The target was a bacterial EndoU nuclease domain-containing protein from Chitinophagaceae, possibly a single domain of it. Its site was a largely hydrophobic surface, formed by a long helix near the N-terminus together with neighboring loops and shorter helices.

Target sequence: MTYSEQEFIKLLFLLSDTQQWLTQMSHDLFAQLPNSSRLKQKSYYLSITAFAHIIERHYYRIERHPGTGKFAIPIHDIIQHIKEAKEETTQPVHGTLNHYRTKDTGTIIGHERNGTPTSFITVITCPAGNIITAFPGIP

The starting design was a 90-residue, three-helix minibinder: MKFDDEKQRKFAEIIKSIAKNSYRELKRLFRKFFKKLSKDGSSKSEKMELASDLLNSFEEIIDAVISGDFDDFIEAYEKFEELKKKFEEL

A model of the two together, with the target as the first chain:
Amino acid sequence: MTYSEQEFIKLLFLLSDTQQWLTQMSHDLFAQLPNSSRLKQKSYYLSITAFAHIIERHYYRIERHPGTGKFAIPIHDIIQHIKEAKEETTQPVHGTLNHYRTKDTGTIIGHERNGTPTSFITVITCPAGNIITAFPGIP
Amino acid sequence: MKFDDEKQRKFAEIIKSIAKNSYRELKRLFRKFFKKLSKDGSSKSEKMELASDLLNSFEEIIDAVISGDFDDFIEAYEKFEELKKKFEEL
Repeated sequence: MTYSEQEFIKLLFLLSDTQQWLTQMSHDLFAQLPNSSRLKQKSYYLSITAFAHIIERHYYRIERHPGTGKFAIPIHDIIQHIKEAKEETTQPVHGTLNHYRTKDTGTIIGHERNGTPTSFITVITCPAGNIITAFPGIP
Repeated sequence: MKFDDEKQRKFAEIIKSIAKNSYRELKRLFRKFFKKLSKDGSSKSEKMELASDLLNSFEEIIDAVISGDFDDFIEAYEKFEELKKKFEEL
């Protein structure tokens, strides 16, 4: 079993694109039936789309968003640190309904947007507790 | 990123698990919709049948993640894209 890193990243983006398309198609197809069938999601849930967003914006080998903090650790370690931050105390994100939580991982995991090395991970969640994004550093 | 077969397998299982949760929620939505359609005495359109095929194909893409062979994953993805093309033509 041998995916290269580029193959893993491509796989992640294709999964995200497919899931987004299916979600939109499902909403369009079912719109003739009134009513809100909301997708149920667990609290502190990382979707494939949110994870693809994190990698696109915050992974040091992806340069599409050069003004953001970048994780400089293997992608699977990023997932693990996100999971380990679950129990941290949440704080409101100013000007939004979202919340953040921050954990000191105990090792340098990347750089903040200003280039400062950091051991902290911050995870942003929506009011229902679903993960929107994560980045290295503090807010 | 480099990792051995065990780490790659563990990572692929995590990705598969995350994507499978999305699949299960979409499948639950389809079941609710089609149950309501049947209760109302309506039948599935061709577009609705193809949508069900697309959802099944998405599960096949997700299952291919664990194969560790990118060509196998792409083959599953290409089957999905062919169904999507047919769906968009209706």

Every structure and every verdict on binding here came from computation, and none was measured. Each mutant of the binder was compared with the parent sequence, meaning the best design up to that point.

Mutant D5K/Y77H had a predicted affinity similar to that of the parent sequence, and was not kept. In the binder's third helix, His77 preserved the tyrosine's packing against target Leu14 and added a hydrogen bond to target Thr18. In the N-terminal loop, Lys5 rested on target Thr2, which the aspartate had only grazed. Together, these new contacts brought no clear benefit.

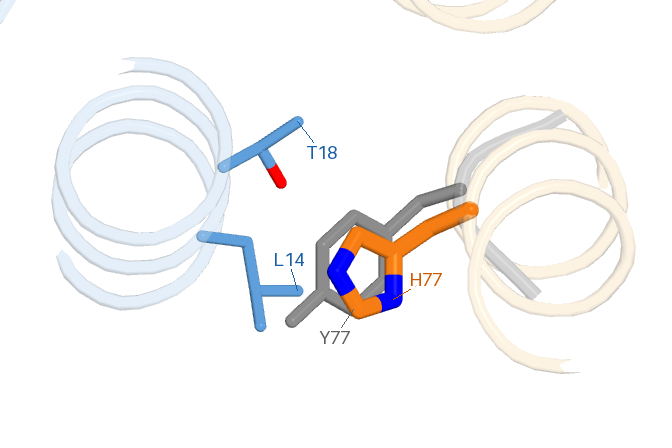
Y77H beside target Leu14 and Thr18, with the old side chain in gray, the new one in orange and target residues in blue. In every panel, a dashed line is a polar contact in that particular model; a bond that most other predictions lack is treated as absent in the text.

The thing to know about F70M is that it left the predicted interaction essentially unchanged. Binder Phe70, on the third helix, had lain against target Tyr3, Glu7 and Lys10, whereas methionine only brushed target Met1 and Tyr3. The ring's packing therefore seemed dispensable, though the parent sequence retained it.

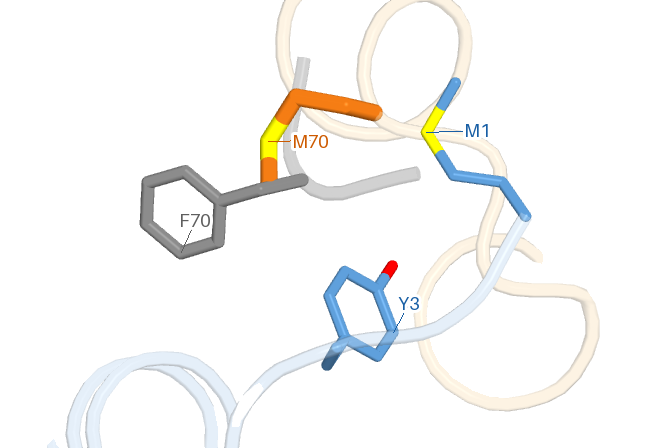
F70M near target Met1 and Tyr3, with the old binder laid onto the new pose.

Applied to the parent sequence, F70P was about neutral for predicted binding and was set aside. Proline made only glancing contact with target Tyr3, and the backbone hydrogen bonds from binder Ala64 and Val65 to that residue disappeared. This edge of the interface appeared forgiving, perhaps helped by small packing gains elsewhere.

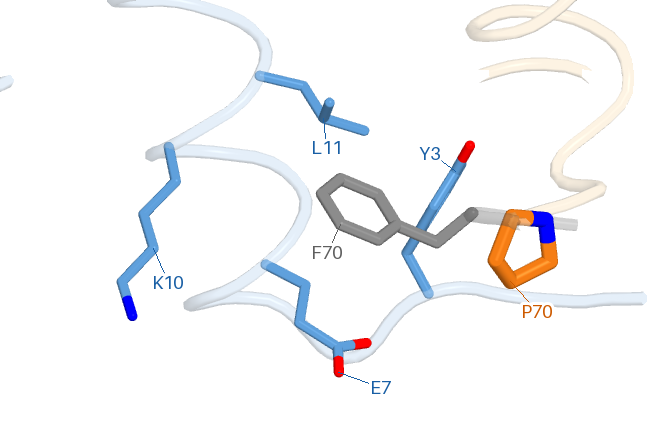
F70P with target Tyr3, Glu7, Lys10 and Leu11.

Under L26R/F80L, predicted affinity fell sharply, and the complex could not be modelled with confidence. Binder Leu26, in the first helix, had contacted target Leu22, while Phe80, in the third, had covered target Thr18, Trp21 and Leu22. A charge against this hydrophobic patch or a smaller side chain over it could each have been costly, but their effects were not separated.

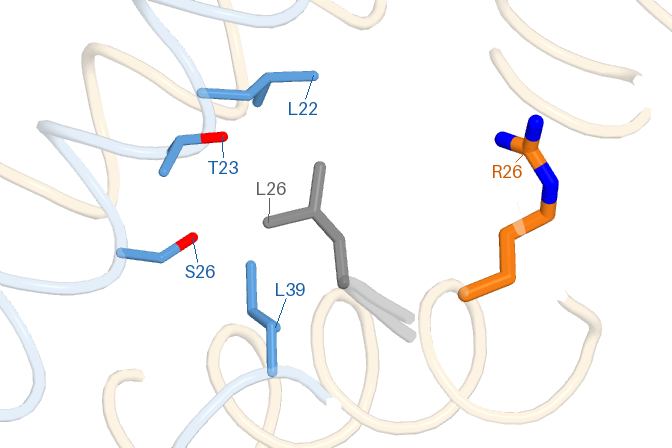
L26R laid onto the earlier design's pose, near target Leu22, Thr23, Ser26 and Leu39.

Mutant F87V had a far lower predicted affinity than the parent sequence. Near the end of the binder's third helix, valine still reached target Trp21 and Met25, as phenylalanine had, but binder Ala51 lost its contact with Met25. A small, branched side chain probably covered these large residues less well than a ring, and valine is also less suited to helices.

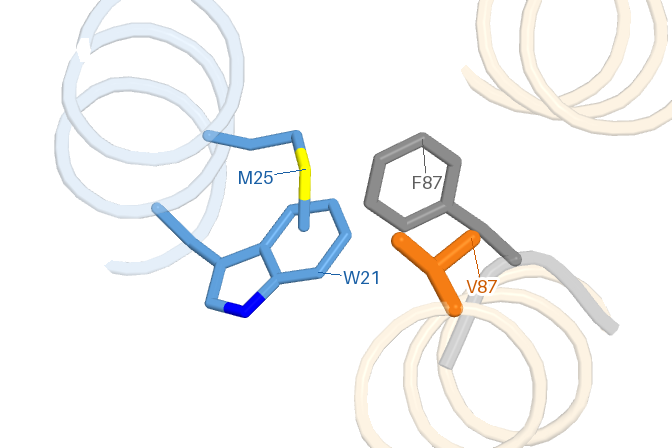
F87V beside target Trp21 and Met25.

L55R greatly weakened the predicted interaction. Binder Leu55, in the second helix, had only skimmed target Leu22, and arginine found no lasting partner on the target. The pose shifted, and distant contacts were lost, including binder Gln8's hydrogen bond to the backbone of target Tyr3. The leucine may have mattered more for organizing the binder's helices than for direct contact.

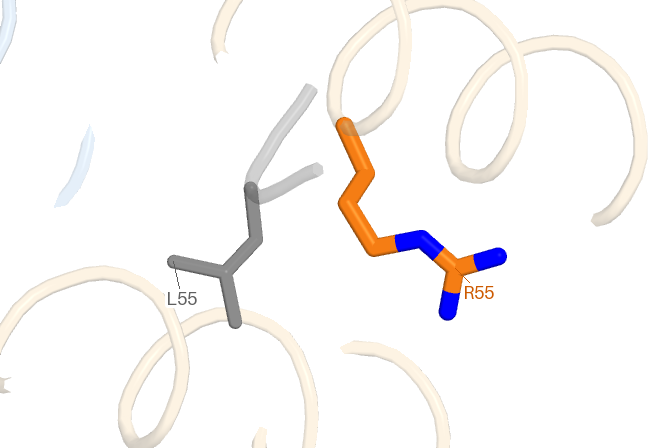
L55R, with no target residue close enough to be drawn.

Applied to the parent sequence, E88F strongly disfavored predicted binding. Binder Glu88, near the C-terminus, had lain against target Trp21, and with phenylalanine there was no reliable model of the complex. A ring beside a tryptophan might look attractive, but this position may have needed something flexible or polar. Without a trustworthy structure, the cause remained uncertain.

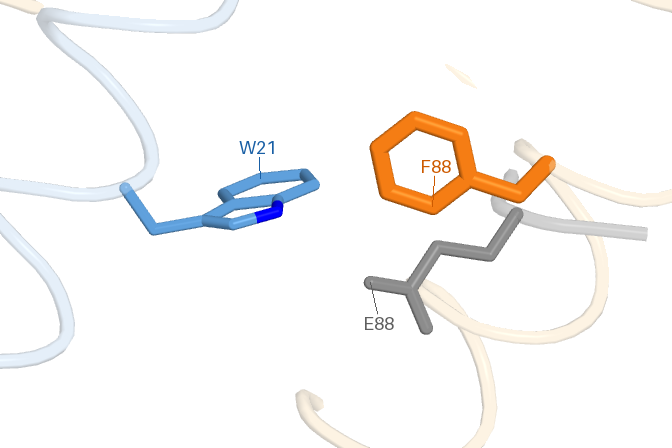
E88F beside target Trp21.

Under I18V/I61E, predicted affinity went up, and this mutant became the parent sequence. In the binder's first helix, Ile18 had touched target Leu46, Ser47 and Ile48, while the shorter valine sat against Ile48 and Phe51. In the second helix, Ile61 had hardly reached target Leu15 and Thr18, but glutamate packed against Thr18 and hydrogen-bonded to it. A carboxylate suits a threonine hydroxyl, and valine may have fitted more comfortably, but neither mutation was tested alone.

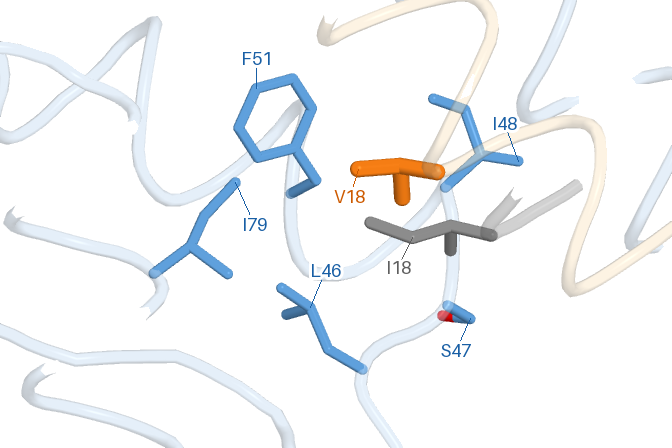
I18V among target Leu46, Ser47, Ile48, Phe51 and Ile79.

Mutant L54Y/L55Y was predicted to bind far more weakly than the parent sequence and had no dependable pose. In the binder's second helix, Leu54 had rested on target Trp21, and Leu55 had lain just within reach of target Leu22. Two bulky, hydroxyl-bearing rings may have crowded the interface or the binder's core. Either mutation could have been responsible.

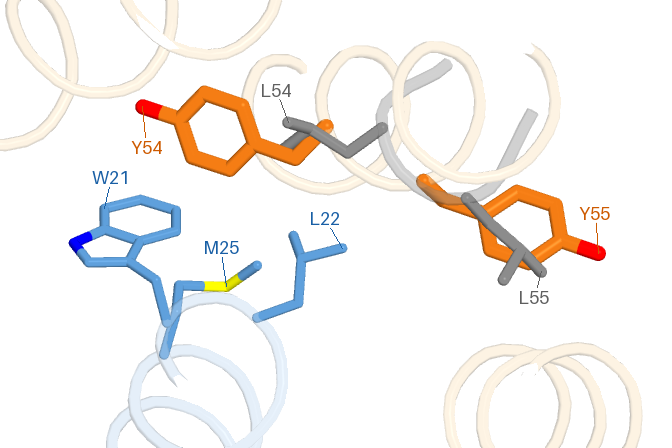
L54Y and L55Y near target Trp21, Leu22 and Met25.

The thing to know about M1H is that it greatly weakened the predicted interaction. Neither methionine nor histidine at the binder's N-terminus held a stable contact with the target in this background. Nevertheless the pose moved, and binder Ile14 and Ile15 lost their packing against target Ile75 and Leu12, respectively. The local contacts did not explain so large an effect.

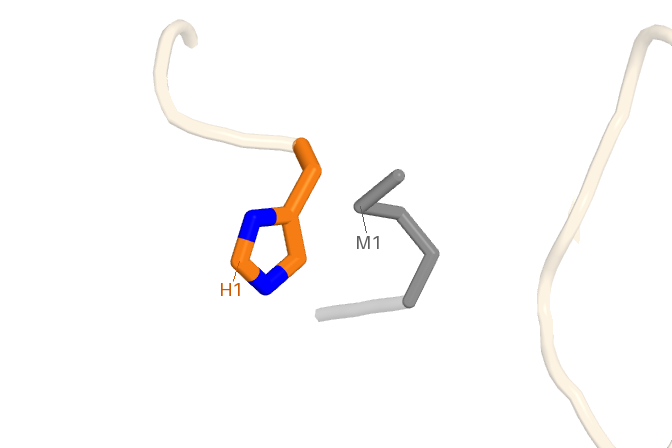
M1H with the old binder laid onto the new pose and no target residue close enough to be drawn.

Applied to the parent sequence, F33I/G68L disfavored predicted binding. In the binder's first helix, Ile33 kept the phenylalanine's contacts with target Leu29, Phe30 and Leu33. In the loop before the third helix, Leu68 kept glycine's backbone hydrogen bond to target Tyr3 and added packing on Tyr3 and Phe8. Elsewhere, binder Ser22 lost its hydrogen bond to the backbone of target Ile48. The smaller side chain at 33 or a strained loop at 68 may have outweighed the added contacts.

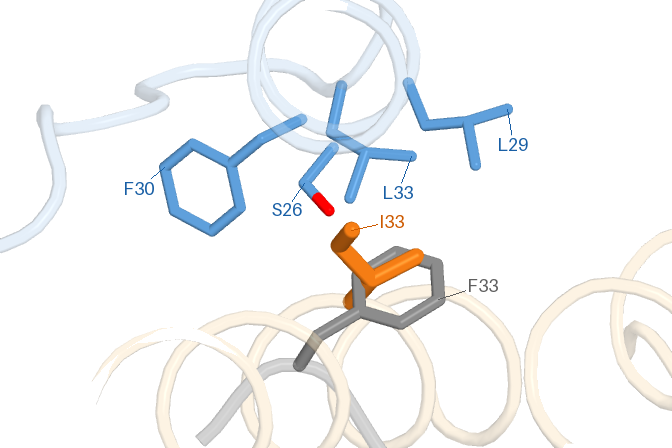
F33I beside target Ser26, Leu29, Phe30 and Leu33.

Under F30N/F70M, predicted affinity held roughly steady, and the parent sequence stayed in place. In the binder's first helix, Asn30 exchanged the ring's packing on target Met25 and Ser26 for a hydrogen bond to Ser26, which may have compensated. Binder Met70 lay against target Tyr3, Glu7 and Leu11, giving up Lys10, in keeping with the earlier tolerance at that position.

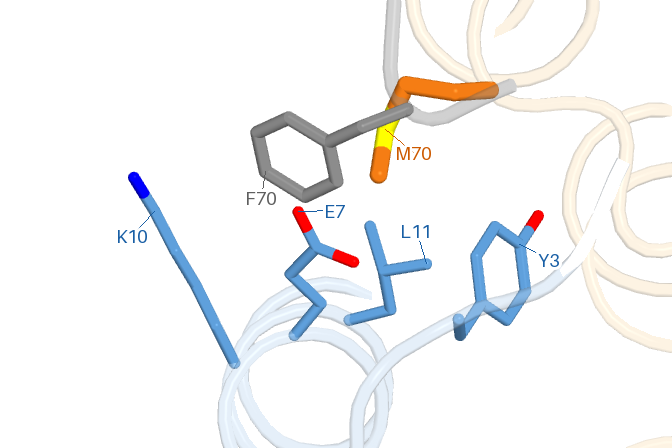
F70M with target Tyr3, Glu7, Lys10 and Leu11.

Mutant L29I/F58L had a much lower predicted affinity than the parent sequence. In the binder's first helix, Ile29 kept leucine's contact with target Leu39 and added Ser26. In the second, Phe58 had spanned target Thr18, Gln19 and Leu22, but leucine no longer reached Gln19. Reduced coverage at the center of the site was a plausible cause, although the branched isoleucine could also have disturbed its helix.

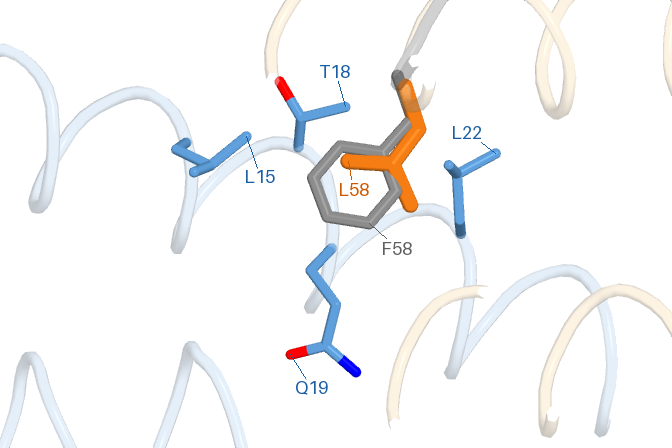
F58L against target Leu15, Thr18, Gln19 and Leu22.

Y77M weakened the predicted interaction. Methionine still touched target Leu14, but nearby binder Phe70 lost target Glu7, and binder Ala64 and Val65 lost their backbone hydrogen bonds to target Tyr3. Those losses had been tolerated with F70P, so they were an incomplete explanation. Since histidine had been accepted at 77 alongside D5K, this position may have preferred a flat ring to a flexible chain.

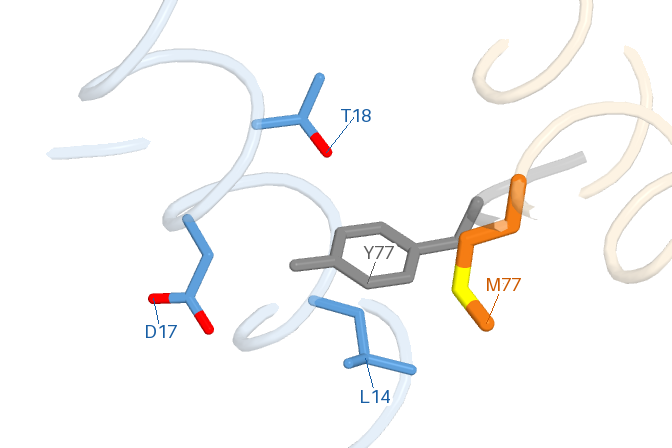
Y77M near target Leu14, Asp17 and Thr18.

Applied to the parent sequence, K10R/S22D favored predicted binding, and both first-helix mutations were carried forward. Neither lysine nor arginine at binder position 10 made persistent contact with the target. Binder Asp22 preserved serine's hydrogen bond to the backbone of target Ile48 and added packing against target Gln19 and Ser47. A carboxylate suits a backbone amide at the start of a helix, making S22D the likelier contributor, though it was not isolated.

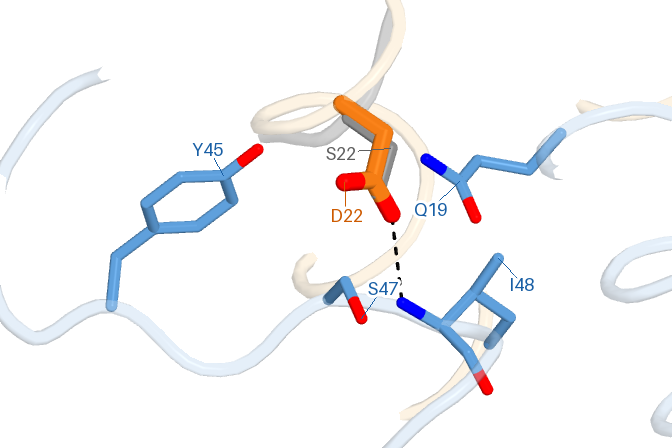
S22D among target Gln19, Tyr45, Ser47 and Ile48.

Under I14V, predicted affinity stayed about level, and the mutation was not adopted. In the binder's first helix, valine kept isoleucine's contacts with target Phe51 and His76 and traded Ile75 for Ile79. This hydrophobic patch seemed to accommodate either branched side chain.

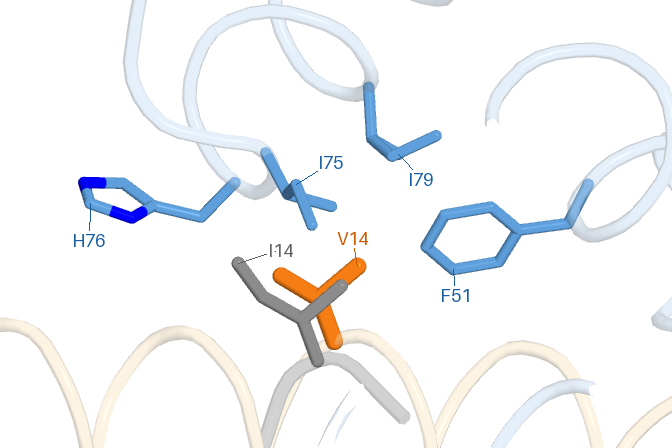
I14V beside target Phe51, Ile75, His76 and Ile79.

Mutant F11L had a higher predicted affinity than the parent sequence and replaced it. In the binder's first helix, leucine retained the ring's contacts with target Phe8 and Ile75 but gave up Phe51. Binder Lys7 and Arg10 gained contact with target His76, and binder Phe3 with target Tyr3. The smaller side chain may have let this end of the helix settle more favorably.

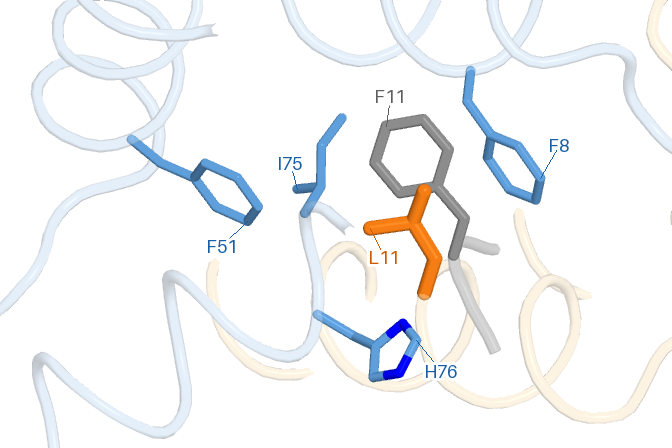
F11L among target Phe8, Phe51, Ile75 and His76.

That mutant was the best design overall, carrying K10R, F11L, I18V, S22D and I61E. Its predicted binding was far better than that of the starting design, and its interface was modelled with confidence.

Final sequence: MKFDDEKQRRLAEIIKSVAKNDYRELKRLFRKFFKKLSKDGSSKSEKMELASDLLNSFEEEIDAVISGDFDDFIEAYEKFEELKKKFEEL

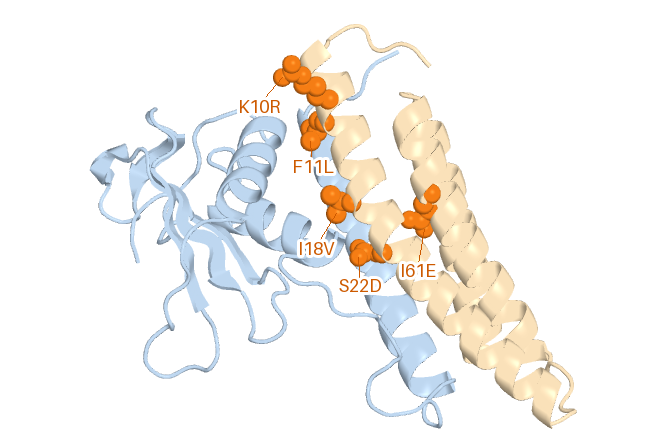
The whole final complex, with the target in pale blue, the binder in pale orange and side chains that differ from the start as orange spheres.

The predictions favored broad hydrophobic coverage of the target's long helix, especially Thr18, Trp21, Leu22 and Met25. The best design supplied it with phenylalanines at binder positions 58, 80 and 87 and leucines at 26 and 54, with the evidence clearest for Phe87. Against target Phe8, Ile48, Phe51 and Ile75, the predictions favored moderately sized aliphatic side chains: leucine at binder position 11, isoleucine or valine at 14, and valine at 18. Acidic residues appeared suitable where they had hydrogen-bond partners, with binder Glu61 at target Thr18 and Asp22 at target Tyr45 and the Ile48 backbone, although each arrived with a second mutation. Binder position 77 seemed to prefer a ring, while 70 was permissive and 30 accepted asparagine.

The predictions argued against valine at binder position 87, arginine at 55, phenylalanine in place of Glu88, methionine at 77 and, for unclear reasons, histidine at 1. They also disfavored the pairs L26R/F80L, L54Y/L55Y, L29I/F58L and F33I/G68L, without showing which member was responsible. Overall, they favored preserving the packing around target Trp21 and Leu22 while refining the fit of the binder's first helix.